# Nanobody mutations at a helix and strand site of a Gaiella occulta monooxygenase

The site posed a mixed chemical problem: nonpolar patches lay among charged side chains and accessible backbone groups, so a binder had to cover the former while satisfying the latter. The target was the antibiotic biosynthesis monooxygenase of Gaiella occulta, possibly one domain of it. All structures and binding outcomes described here came from computation rather than measurement.

Target sequence: MQALEMARFRVAPERVTEMREKRKVALEALRGEFPGLVSEQLVRLDERTWMDLIVWDTRETADTAAERAPQIPEAAAYFGALDEVVAMEHGEVVHSG

Starting nanobody sequence: EVQLVESGGGLVQAGDSLRLSCTASGRTYFLFSTAWFRQAPGKEREFVSVINTVVDITDYADSVRGRFSISADSAKNTVYLQMNSLKPEDTAVYYCAVPENWSRRLMVEPEEYAHWGQGTQVTVSS

This is the structural model for those sequences.
Amino acid sequence: MQALEMARFRVAPERVTEMREKRKVALEALRGEFPGLVSEQLVRLDERTWMDLIVWDTRETADTAAERAPQIPEAAAYFGALDEVVAMEHGEVVHSG
Amino acid sequence: EVQLVESGGGLVQAGDSLRLSCTASGRTYFLFSTAWFRQAPGKEREFVSVINTVVDITDYADSVRGRFSISADSAKNTVYLQMNSLKPEDTAVYYCAVPENWSRRLMVEPEEYAHWGQGTQVTVSS
């Protein structure tokens, strides 16, 4: 059963370009480390608030990725571009269209 | 769940050094910011030091600045507190803590921390 990772975060407007660049590099590293990364979307909710939506092939893969991301330099660099993670949640994907 | 285990406490004399370790396991993606707090008998838990390894910043309570040094070994999921020139007033149970979510801001208040270790006793005799 696929899992959806939902991360809501804030970024100062002046660091958005840096965030987008570092996110691209982080995703390349994560795909190499975790073949189970199925898809990703980046959503802007307002001037400073964004959401990462990542579909993982299983909840186990999602949990493993969350545990190991701090030790992946590219992922850590991406976090450094953020002001804060407001919420981090996982859900089960019960339907996709 | 994040689990934190402190170690390295003990009984020492004034002027001695100790190094505390805080090792994390379980879900660890928020260990980018790790703090030490301490609590002496009859007192409130007070901030000692904090580190954020992603933005490479640290902070210290005034009472320990210049004597204590915080560092991290990300490969071992471990944060260290090097305590030099120990004084009797440093006697306390030392706790490490991590927040629920990542933040660029250094957090110095206990209420900002979600996960705590069991504590390790440091006793400094004169």
């Amino acid at each position: 059963m696929q899992a959806l990772e939902m991360a809501r975060f804030r970024v100062a407007p002046e660091r958005v370009t840096e965030m987008r660049e570092k996110r691209k590099v982080a995703l390349e590293a994560l795909r190499g480390e975790f073949p189970g990364l199925v898809s990703e979307q980046l959503v802007r909710l307002d001037e400073r608030t964004w959401m990462d939506l990542i579909v993982w092939d299983t909840r186990e893969t999602a949990d493993t990725a969350a545990e190991r991301a701090p030790q992946i330099p590219e992922a850590a660099a991406y976090f450094g571009a953020l002001d804060e993670v407001v919420a981090m949640e996982h859900g089960e994907v019960v339907h996709s269209g | 769940e994040v689990q934190l285990v402190e170690s390295g406490g003990g009984l020492v004399q004034a002027g001695d050094s100790l190094r505390l370790s805080c090792t994390a396991s379980g879900r660890t993606y928020f260990l980018f910011s790790t703090a030490w707090f301490r609590q002496a008998p009859g007192k409130e838990r007070e901030f000692v030091s904090v580190i954020n390894t992603v933005v490479d910043i640290t902070d210290y309570a005034d009472s320990v600045r210049g004597r204590f040094s915080i560092s991290a070994d990300s490969a071992k999921n471990t944060v260290y507190l090097q305590m030099n020139s120990l004084k009797p007033e440093d006697t306390a149970v030392y706790y490490c803590a991590v927040p629920e979510n990542w933040s660029r801001r250094l957090m110095v208040e206990p209420e900002e921390y979600a996960h705590w270790g069991q504590g390790t006793q440091v006793t400094v005799s004169s």

Residues were numbered sequentially along each chain, without an antibody numbering scheme. At the start, the binder's CDR1 lay against the target's helical surface, CDR2 touched target Ala76, and CDR3 met the strand beginning at target Asp83. Each design added a pair of mutations to the best design so far and was compared with it. Mutations were carried forward only where stated.

## Design 1: Phe32→Val/Val54→Ile

Binder Phe32 in CDR1, which rested on target Pro70, Ala76 and Phe79, became valine. Val54 in CDR2, against target Ala76, became isoleucine. Predicted binding was reduced. Ile54 kept its contact, but Val32 only grazed Pro70, suggesting that valine was too small to span this nonpolar patch.

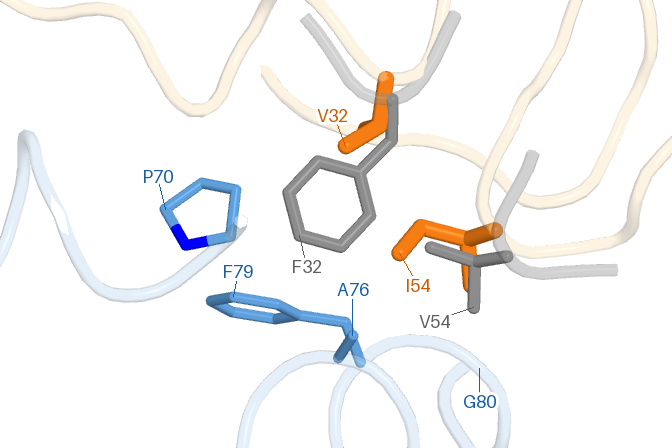
Phe32→Val/Val54→Ile beside target Pro70, Ala76, Phe79 and Gly80, with old side chains gray, new ones orange and target residues blue. The close-ups each come from a single predicted structure, whose polar contacts are dashed; the discussion ignores those that don't recur across predictions.

## Design 2: Gly26→Asp/Phe32→Leu

In CDR1, aspartate replaced Gly26, which brushed target Glu67, and leucine replaced Phe32 on the nonpolar patch. The modelled interface deteriorated sharply. Asp26 made no lasting contact and Leu32 held only target Pro70. Binder Val54 also left target Ala76, and Trp102 left target Glu84. Leucine probably covered less than the ring had, and aspartate may have been repelled by Glu67.

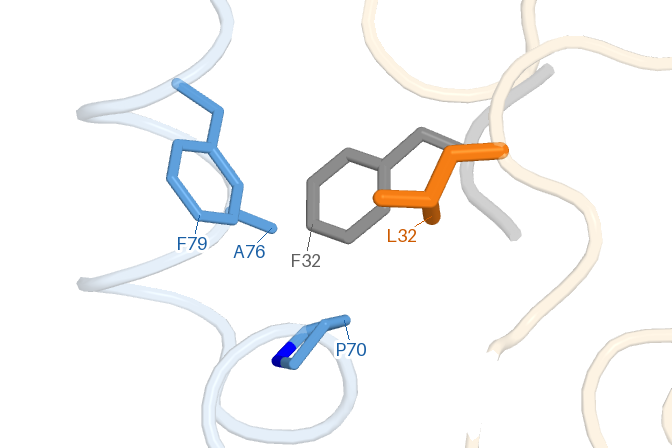
Phe32→Leu with target Pro70, Ala76 and Phe79.

## Design 3: Thr28→Ser/Arg104→Ser

Serine replaced both CDR1 Thr28, which hydrogen-bonded to the backbone of target Glu67, and CDR3 Arg104. The arginine lay against target Arg15, despite their like charges, and Asp83. It formed a salt bridge and a backbone hydrogen bond with Asp83, and also bonded to the backbone of target Gly80 and Leu82. Predicted binding was greatly reduced, and no reliable pose emerged. Serine could retain a hydroxyl at 28 but probably could not reach arginine's partners at 104.

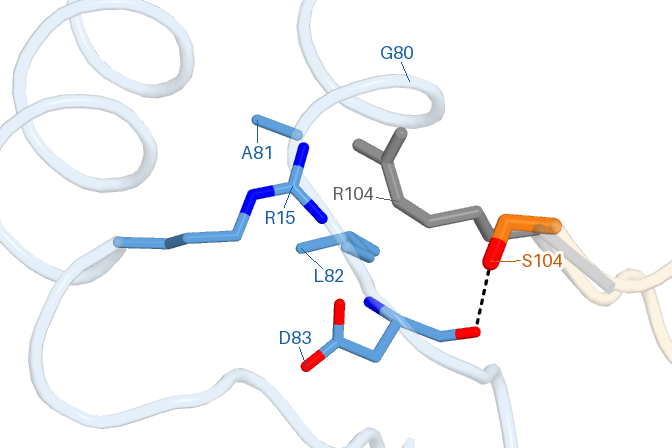
Arg104→Ser with target Arg15, Gly80, Leu82 and Asp83.

## Design 4: Gly26→Arg/Arg104→Ser

Binder Gly26, at the fringe of target Glu67, became arginine, while Arg104 beside target Asp83 became serine. The modelled interface deteriorated severely, leaving the binder's placement uncertain. A positive charge added to CDR1 apparently could not offset the loss in CDR3.

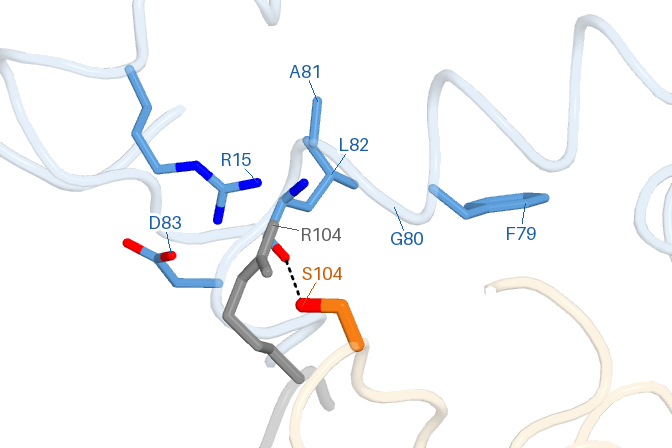
Arg104→Ser near target Arg15, Phe79, Gly80 and Asp83.

## Design 5: Tyr29→Val/Val54→Gly

CDR1 Tyr29, which lay on target Ala66 and Met88, was shortened to valine, and Val54 on target Ala76 became glycine. Predicted binding was reduced. Neither replacement kept a persistent contact, so lost nonpolar packing was a likely cause.

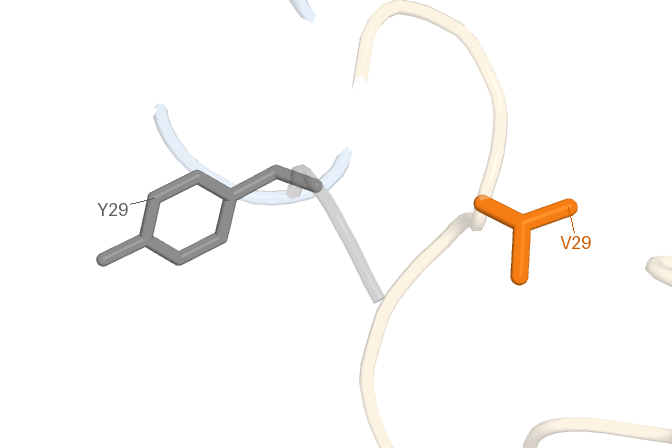
Tyr29→Val, with the old binder superimposed on the new pose.

## Design 6: Tyr29→Trp/Ser103→Phe

Tryptophan replaced binder Tyr29 on target Ala66 and Met88, and phenylalanine replaced CDR3 Ser103, which skimmed target Asp83 and Glu84. The modelled interface deteriorated. Trp29 lay instead on target Pro70 and Val85, Phe103 met target Glu84, and Val54 gained target Gly80, but Arg104 lost its salt bridge. The larger rings may have shifted the loops without improving their fit.

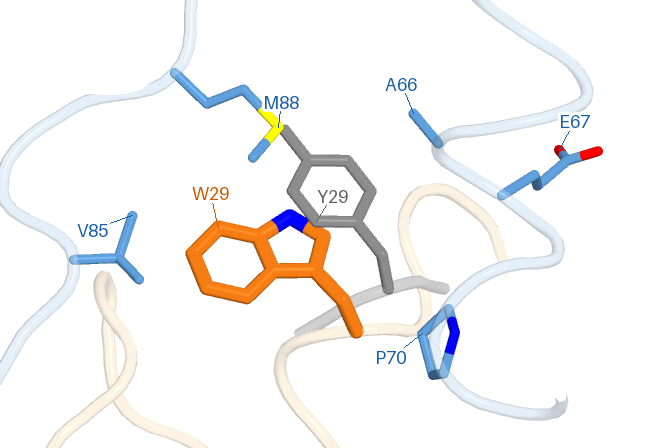
Tyr29→Trp among target Ala66, Pro70, Val85 and Met88.

## Design 7: Tyr29→Lys/Arg104→Gly

Lysine replaced binder Tyr29 against target Ala66 and Met88, and glycine replaced Arg104 at target Asp83. Predicted binding was much reduced, with no dependable pose. Placing a charge by nonpolar residues and removing arginine's hydrogen-bonding group could both have contributed.

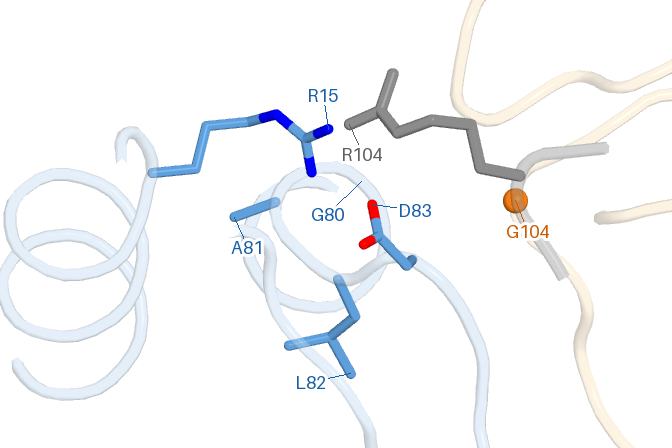
Arg104→Gly, overlaid on the earlier design's pose, with target Arg15, Gly80, Leu82 and Asp83.

## Design 8: Gly26→Thr/Asn101→Gly

Binder Gly26, lightly touching target Glu67, became threonine, and CDR3 Asn101, resting on target Val85, became glycine. The modelled interface deteriorated markedly, and the binder could not be placed with confidence. Glycine may have uncovered Val85 and loosened CDR3, although the effect of Thr26 was not separable.

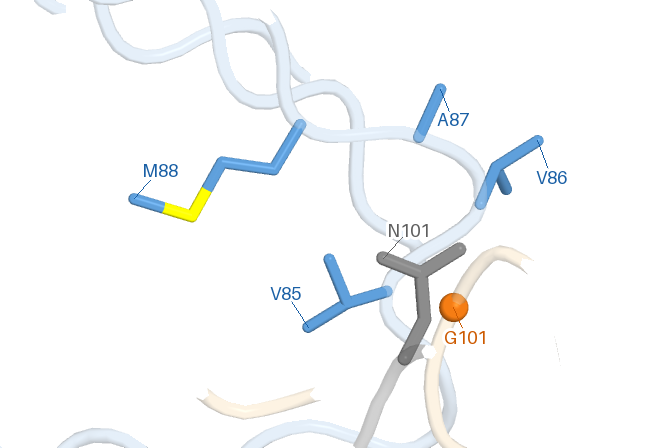
Asn101→Gly along target Val85, Val86, Ala87 and Met88.

## Design 9: Phe30→Tyr/Arg104→Lys

CDR1 Phe30, which had no stable target contact, became tyrosine, and Arg104, bonded to target Gly80, Leu82 and Asp83, became lysine. Predicted binding was strongly reduced. Tyr30 stayed off the target, and Val54 left target Ala76. Lys104 preserved the salt bridge and backbone pairing with Asp83 but lost the bonds to Gly80 and Leu82 and the packing on target Arg15. Charge alone thus seemed insufficient: arginine's flat guanidinium group can donate hydrogen bonds in several directions and stack on another arginine.

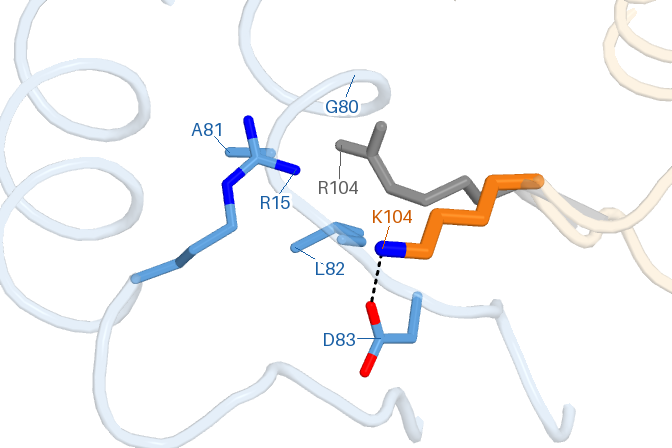
Arg104→Lys with target Arg15, Gly80, Leu82 and Asp83.

## Design 10: Gly26→Asn/Thr28→Asn

Asparagine replaced binder Gly26, which grazed target Glu67, and Thr28, which bonded to that residue's backbone. The modelled interface deteriorated. Asn26 still grazed Glu67, Asn28 only brushed target Ala66, Glu67 and Pro70, and Tyr29 gained target Phe79. The lost hydrogen bond may have outweighed that gain.

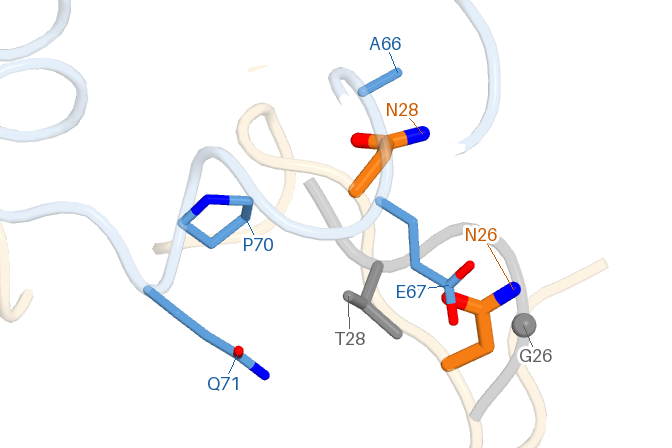
Gly26→Asn/Thr28→Asn beside target Ala66, Glu67, Pro70 and Gln71.

## Design 11: Gly26→Thr/Tyr29→Val

Binder Gly26 near target Glu67 became threonine, and Tyr29 on target Ala66 and Met88 became valine. Predicted binding was reduced. Thr26 found no steady partner, Val29 scarcely reached target Pro70, and Val54 left target Ala76. As in design 5, valine seemed too short to stand in for the ring.

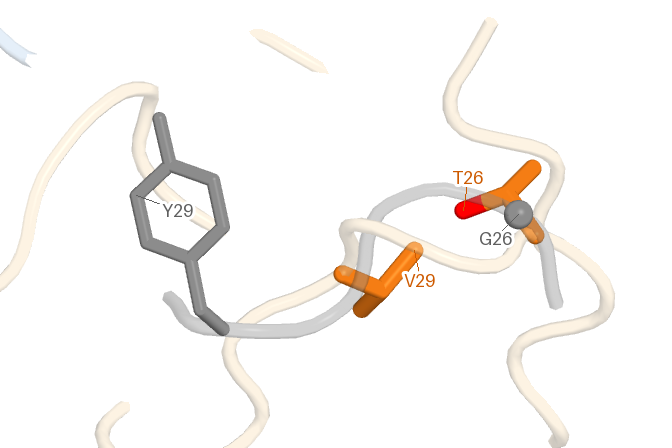
Gly26→Thr/Tyr29→Val, with the old binder superimposed on the new pose.

## Design 12: Thr28→Ile/Phe32→Ala

Isoleucine replaced binder Thr28, bonded to target Glu67, and alanine replaced Phe32 on target Pro70, Ala76 and Phe79. The modelled interface deteriorated. Ile28, lacking a hydroxyl, only skimmed the helix, and Ala32 had no lasting contact. Binder Phe30 gained target Val85 while Val54 lost target Ala76. Uncovering the nonpolar patch was again a plausible cost.

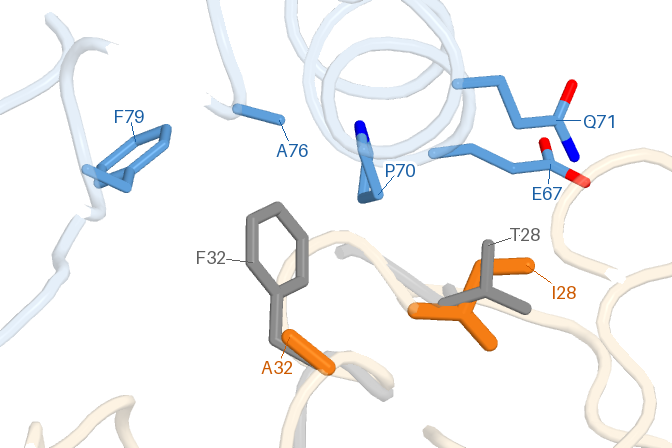
Thr28→Ile/Phe32→Ala with target Glu67, Pro70, Ala76 and Phe79.

## Design 13: Phe30→Glu/Asn101→Ser

Binder Phe30, without a steady target partner, became glutamate, and Asn101 on target Val85 became serine. Predicted binding was reduced. Ser101 kept that contact and added a hydrogen bond to the Val85 backbone, Glu30 stayed clear of the target, and Val54 left target Ala76. These contacts did not clearly explain the result.

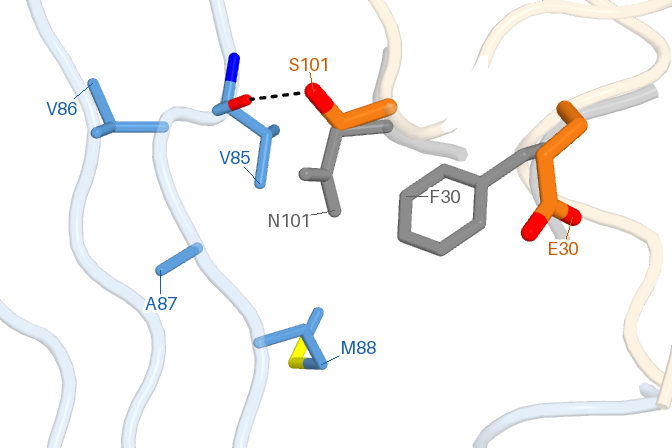
Phe30→Glu/Asn101→Ser near target Val85, Val86, Ala87 and Met88.

## Design 14: Phe30→Val/Trp102→Leu

Valine replaced binder Phe30, which made no regular contact, and leucine replaced CDR3 Trp102. The tryptophan covered target Phe79, Gly80, Leu82 and Glu84, while its backbone bonded to that of target Val85. The modelled interface deteriorated greatly, and no trustworthy pose remained. Leucine probably lacked the broad, flat face suited to this junction of helix and strand.

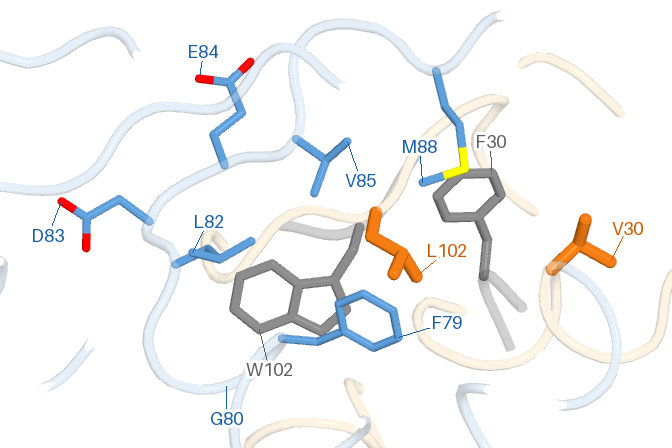
Phe30→Val/Trp102→Leu with target Phe79, Gly80, Leu82, Glu84 and Val85.

## Design 15: Val55→Glu/Trp102→Ile

CDR2 Val55, which brushed target Gly80, became glutamate, and Trp102, between target Phe79 and the strand, became isoleucine. Predicted binding was severely reduced, with the pose unresolved. The recurrence with another aliphatic residue suggested a need for a ring at 102, though the new charge at 55 may also have mattered.

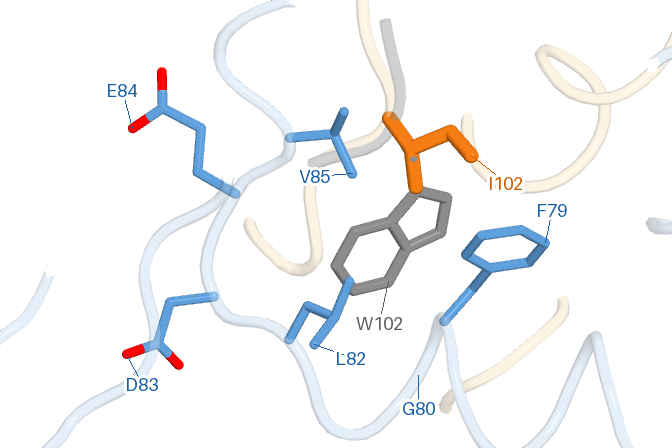
Trp102→Ile with target Phe79, Gly80, Leu82, Glu84 and Val85.

## Design 16: Val55→Leu/Asn101→Tyr

Leucine replaced binder Val55 at the edge of target Gly80, and tyrosine replaced Asn101 on target Val85. The modelled interface improved, and both mutations were carried forward in the new best design so far. Tyr101 stretched along target Val85, Val86, Ala87 and Met88 and hydrogen-bonded to the Met88 backbone. Leu55 still only brushed Gly80, and Arg104 lost its salt bridge. Wider coverage of the nonpolar strand was the likeliest benefit, although tyrosine was not tested alone.

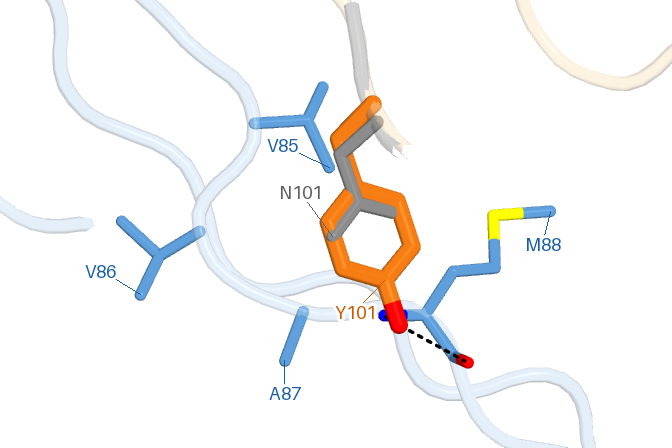
Asn101→Tyr along target Val85, Val86, Ala87 and Met88.

## Design 17: Gly26→Asn/Arg104→Ser

In design 16, binder Gly26 grazed target Glu67, while Arg104 lay on target Arg15, Leu82 and Asp83 and bonded to the Gly80 and Asp83 backbones. They became asparagine and serine, respectively. Predicted binding was greatly reduced, and no credible pose was found. Arginine therefore seemed important even without its salt bridge.

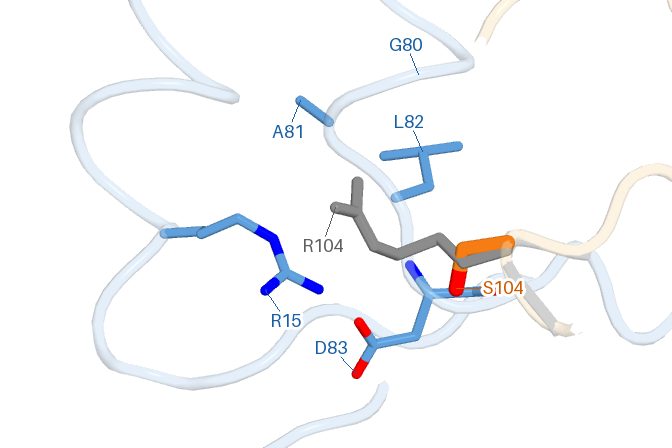
Arg104→Ser, overlaid on the earlier design's pose, with target Arg15, Gly80, Leu82 and Asp83.

## Design 18: Ser33→Asn/Trp102→Tyr

Asparagine replaced CDR1 Ser33, which had no stable target contact, and tyrosine replaced Trp102. In design 16, that tryptophan covered target Phe79, Gly80, Leu82, Glu84 and Val85 and bonded to the Phe79, Leu82 and Val85 backbones. Predicted binding was improved, and both mutations were kept.

Asn33 stayed off the target, while Tyr102 retained packing on Phe79 and Val85 and the backbone pairing with Val85. Binder Val54 gained target Phe79, and Leu55 settled on target Gly80. However, Thr28 lost its bond to target Glu67, and Tyr29 left target Ala66 and Met88. The smaller ring may have let CDR2 approach more closely, but an indirect effect of Asn33 remained possible.

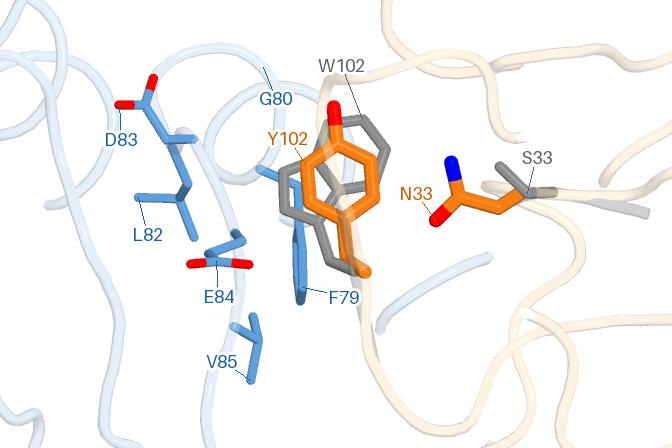
Ser33→Asn/Trp102→Tyr with target Phe79, Gly80, Leu82, Glu84 and Val85.

## Final design: Ser33→Asn/Val55→Leu/Asn101→Tyr/Trp102→Tyr

Design 18 was the best overall, with a confidently modelled interface and predicted binding much improved over the start.

Final nanobody sequence: EVQLVESGGGLVQAGDSLRLSCTASGRTYFLFNTAWFRQAPGKEREFVSVINTVLDITDYADSVRGRFSISADSAKNTVYLQMNSLKPEDTAVYYCAVPEYYSRRLMVEPEEYAHWGQGTQVTVSS

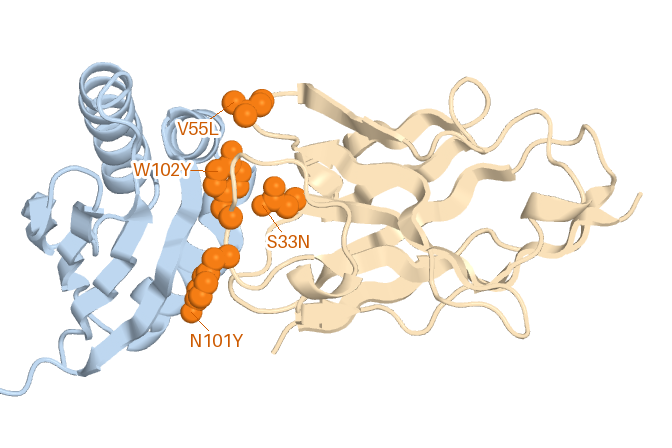
The final complex, with the target pale blue, the binder pale orange and side chains differing from the start shown as orange spheres.

## What the predictions favored

Because mutations came in pairs, preferences at individual positions remained inferences. In CDR3, the predictions favored tyrosine at 101 along target Val85 to Met88, an aromatic ring at 102 against target Phe79 with backbone pairing to Val85, and arginine at 104, bonded to the target's Gly80, Leu82 and Asp83 backbones. The salt bridge appeared dispensable.

On the helical surface, they favored binder Phe32 across target Pro70, Ala76 and Phe79, supported by aliphatic residues at 54 and 55 against Phe79 and Gly80. Other final contacts placed binder Arg27 on target Asp63, Thr28 on target Ala66 and Phe30 on target Pro70, with framework Asn77 hydrogen-bonded to target Gln71.

The predictions disfavored smaller residues at binder position 32, glycine or serine at 101, leucine or isoleucine at 102, and every tested replacement of Arg104, including lysine. No design mutating Gly26, Thr28, Tyr29 or Phe30 improved the modelled interface, although the original contacts of Thr28 and Tyr29 were not all needed in the final pose.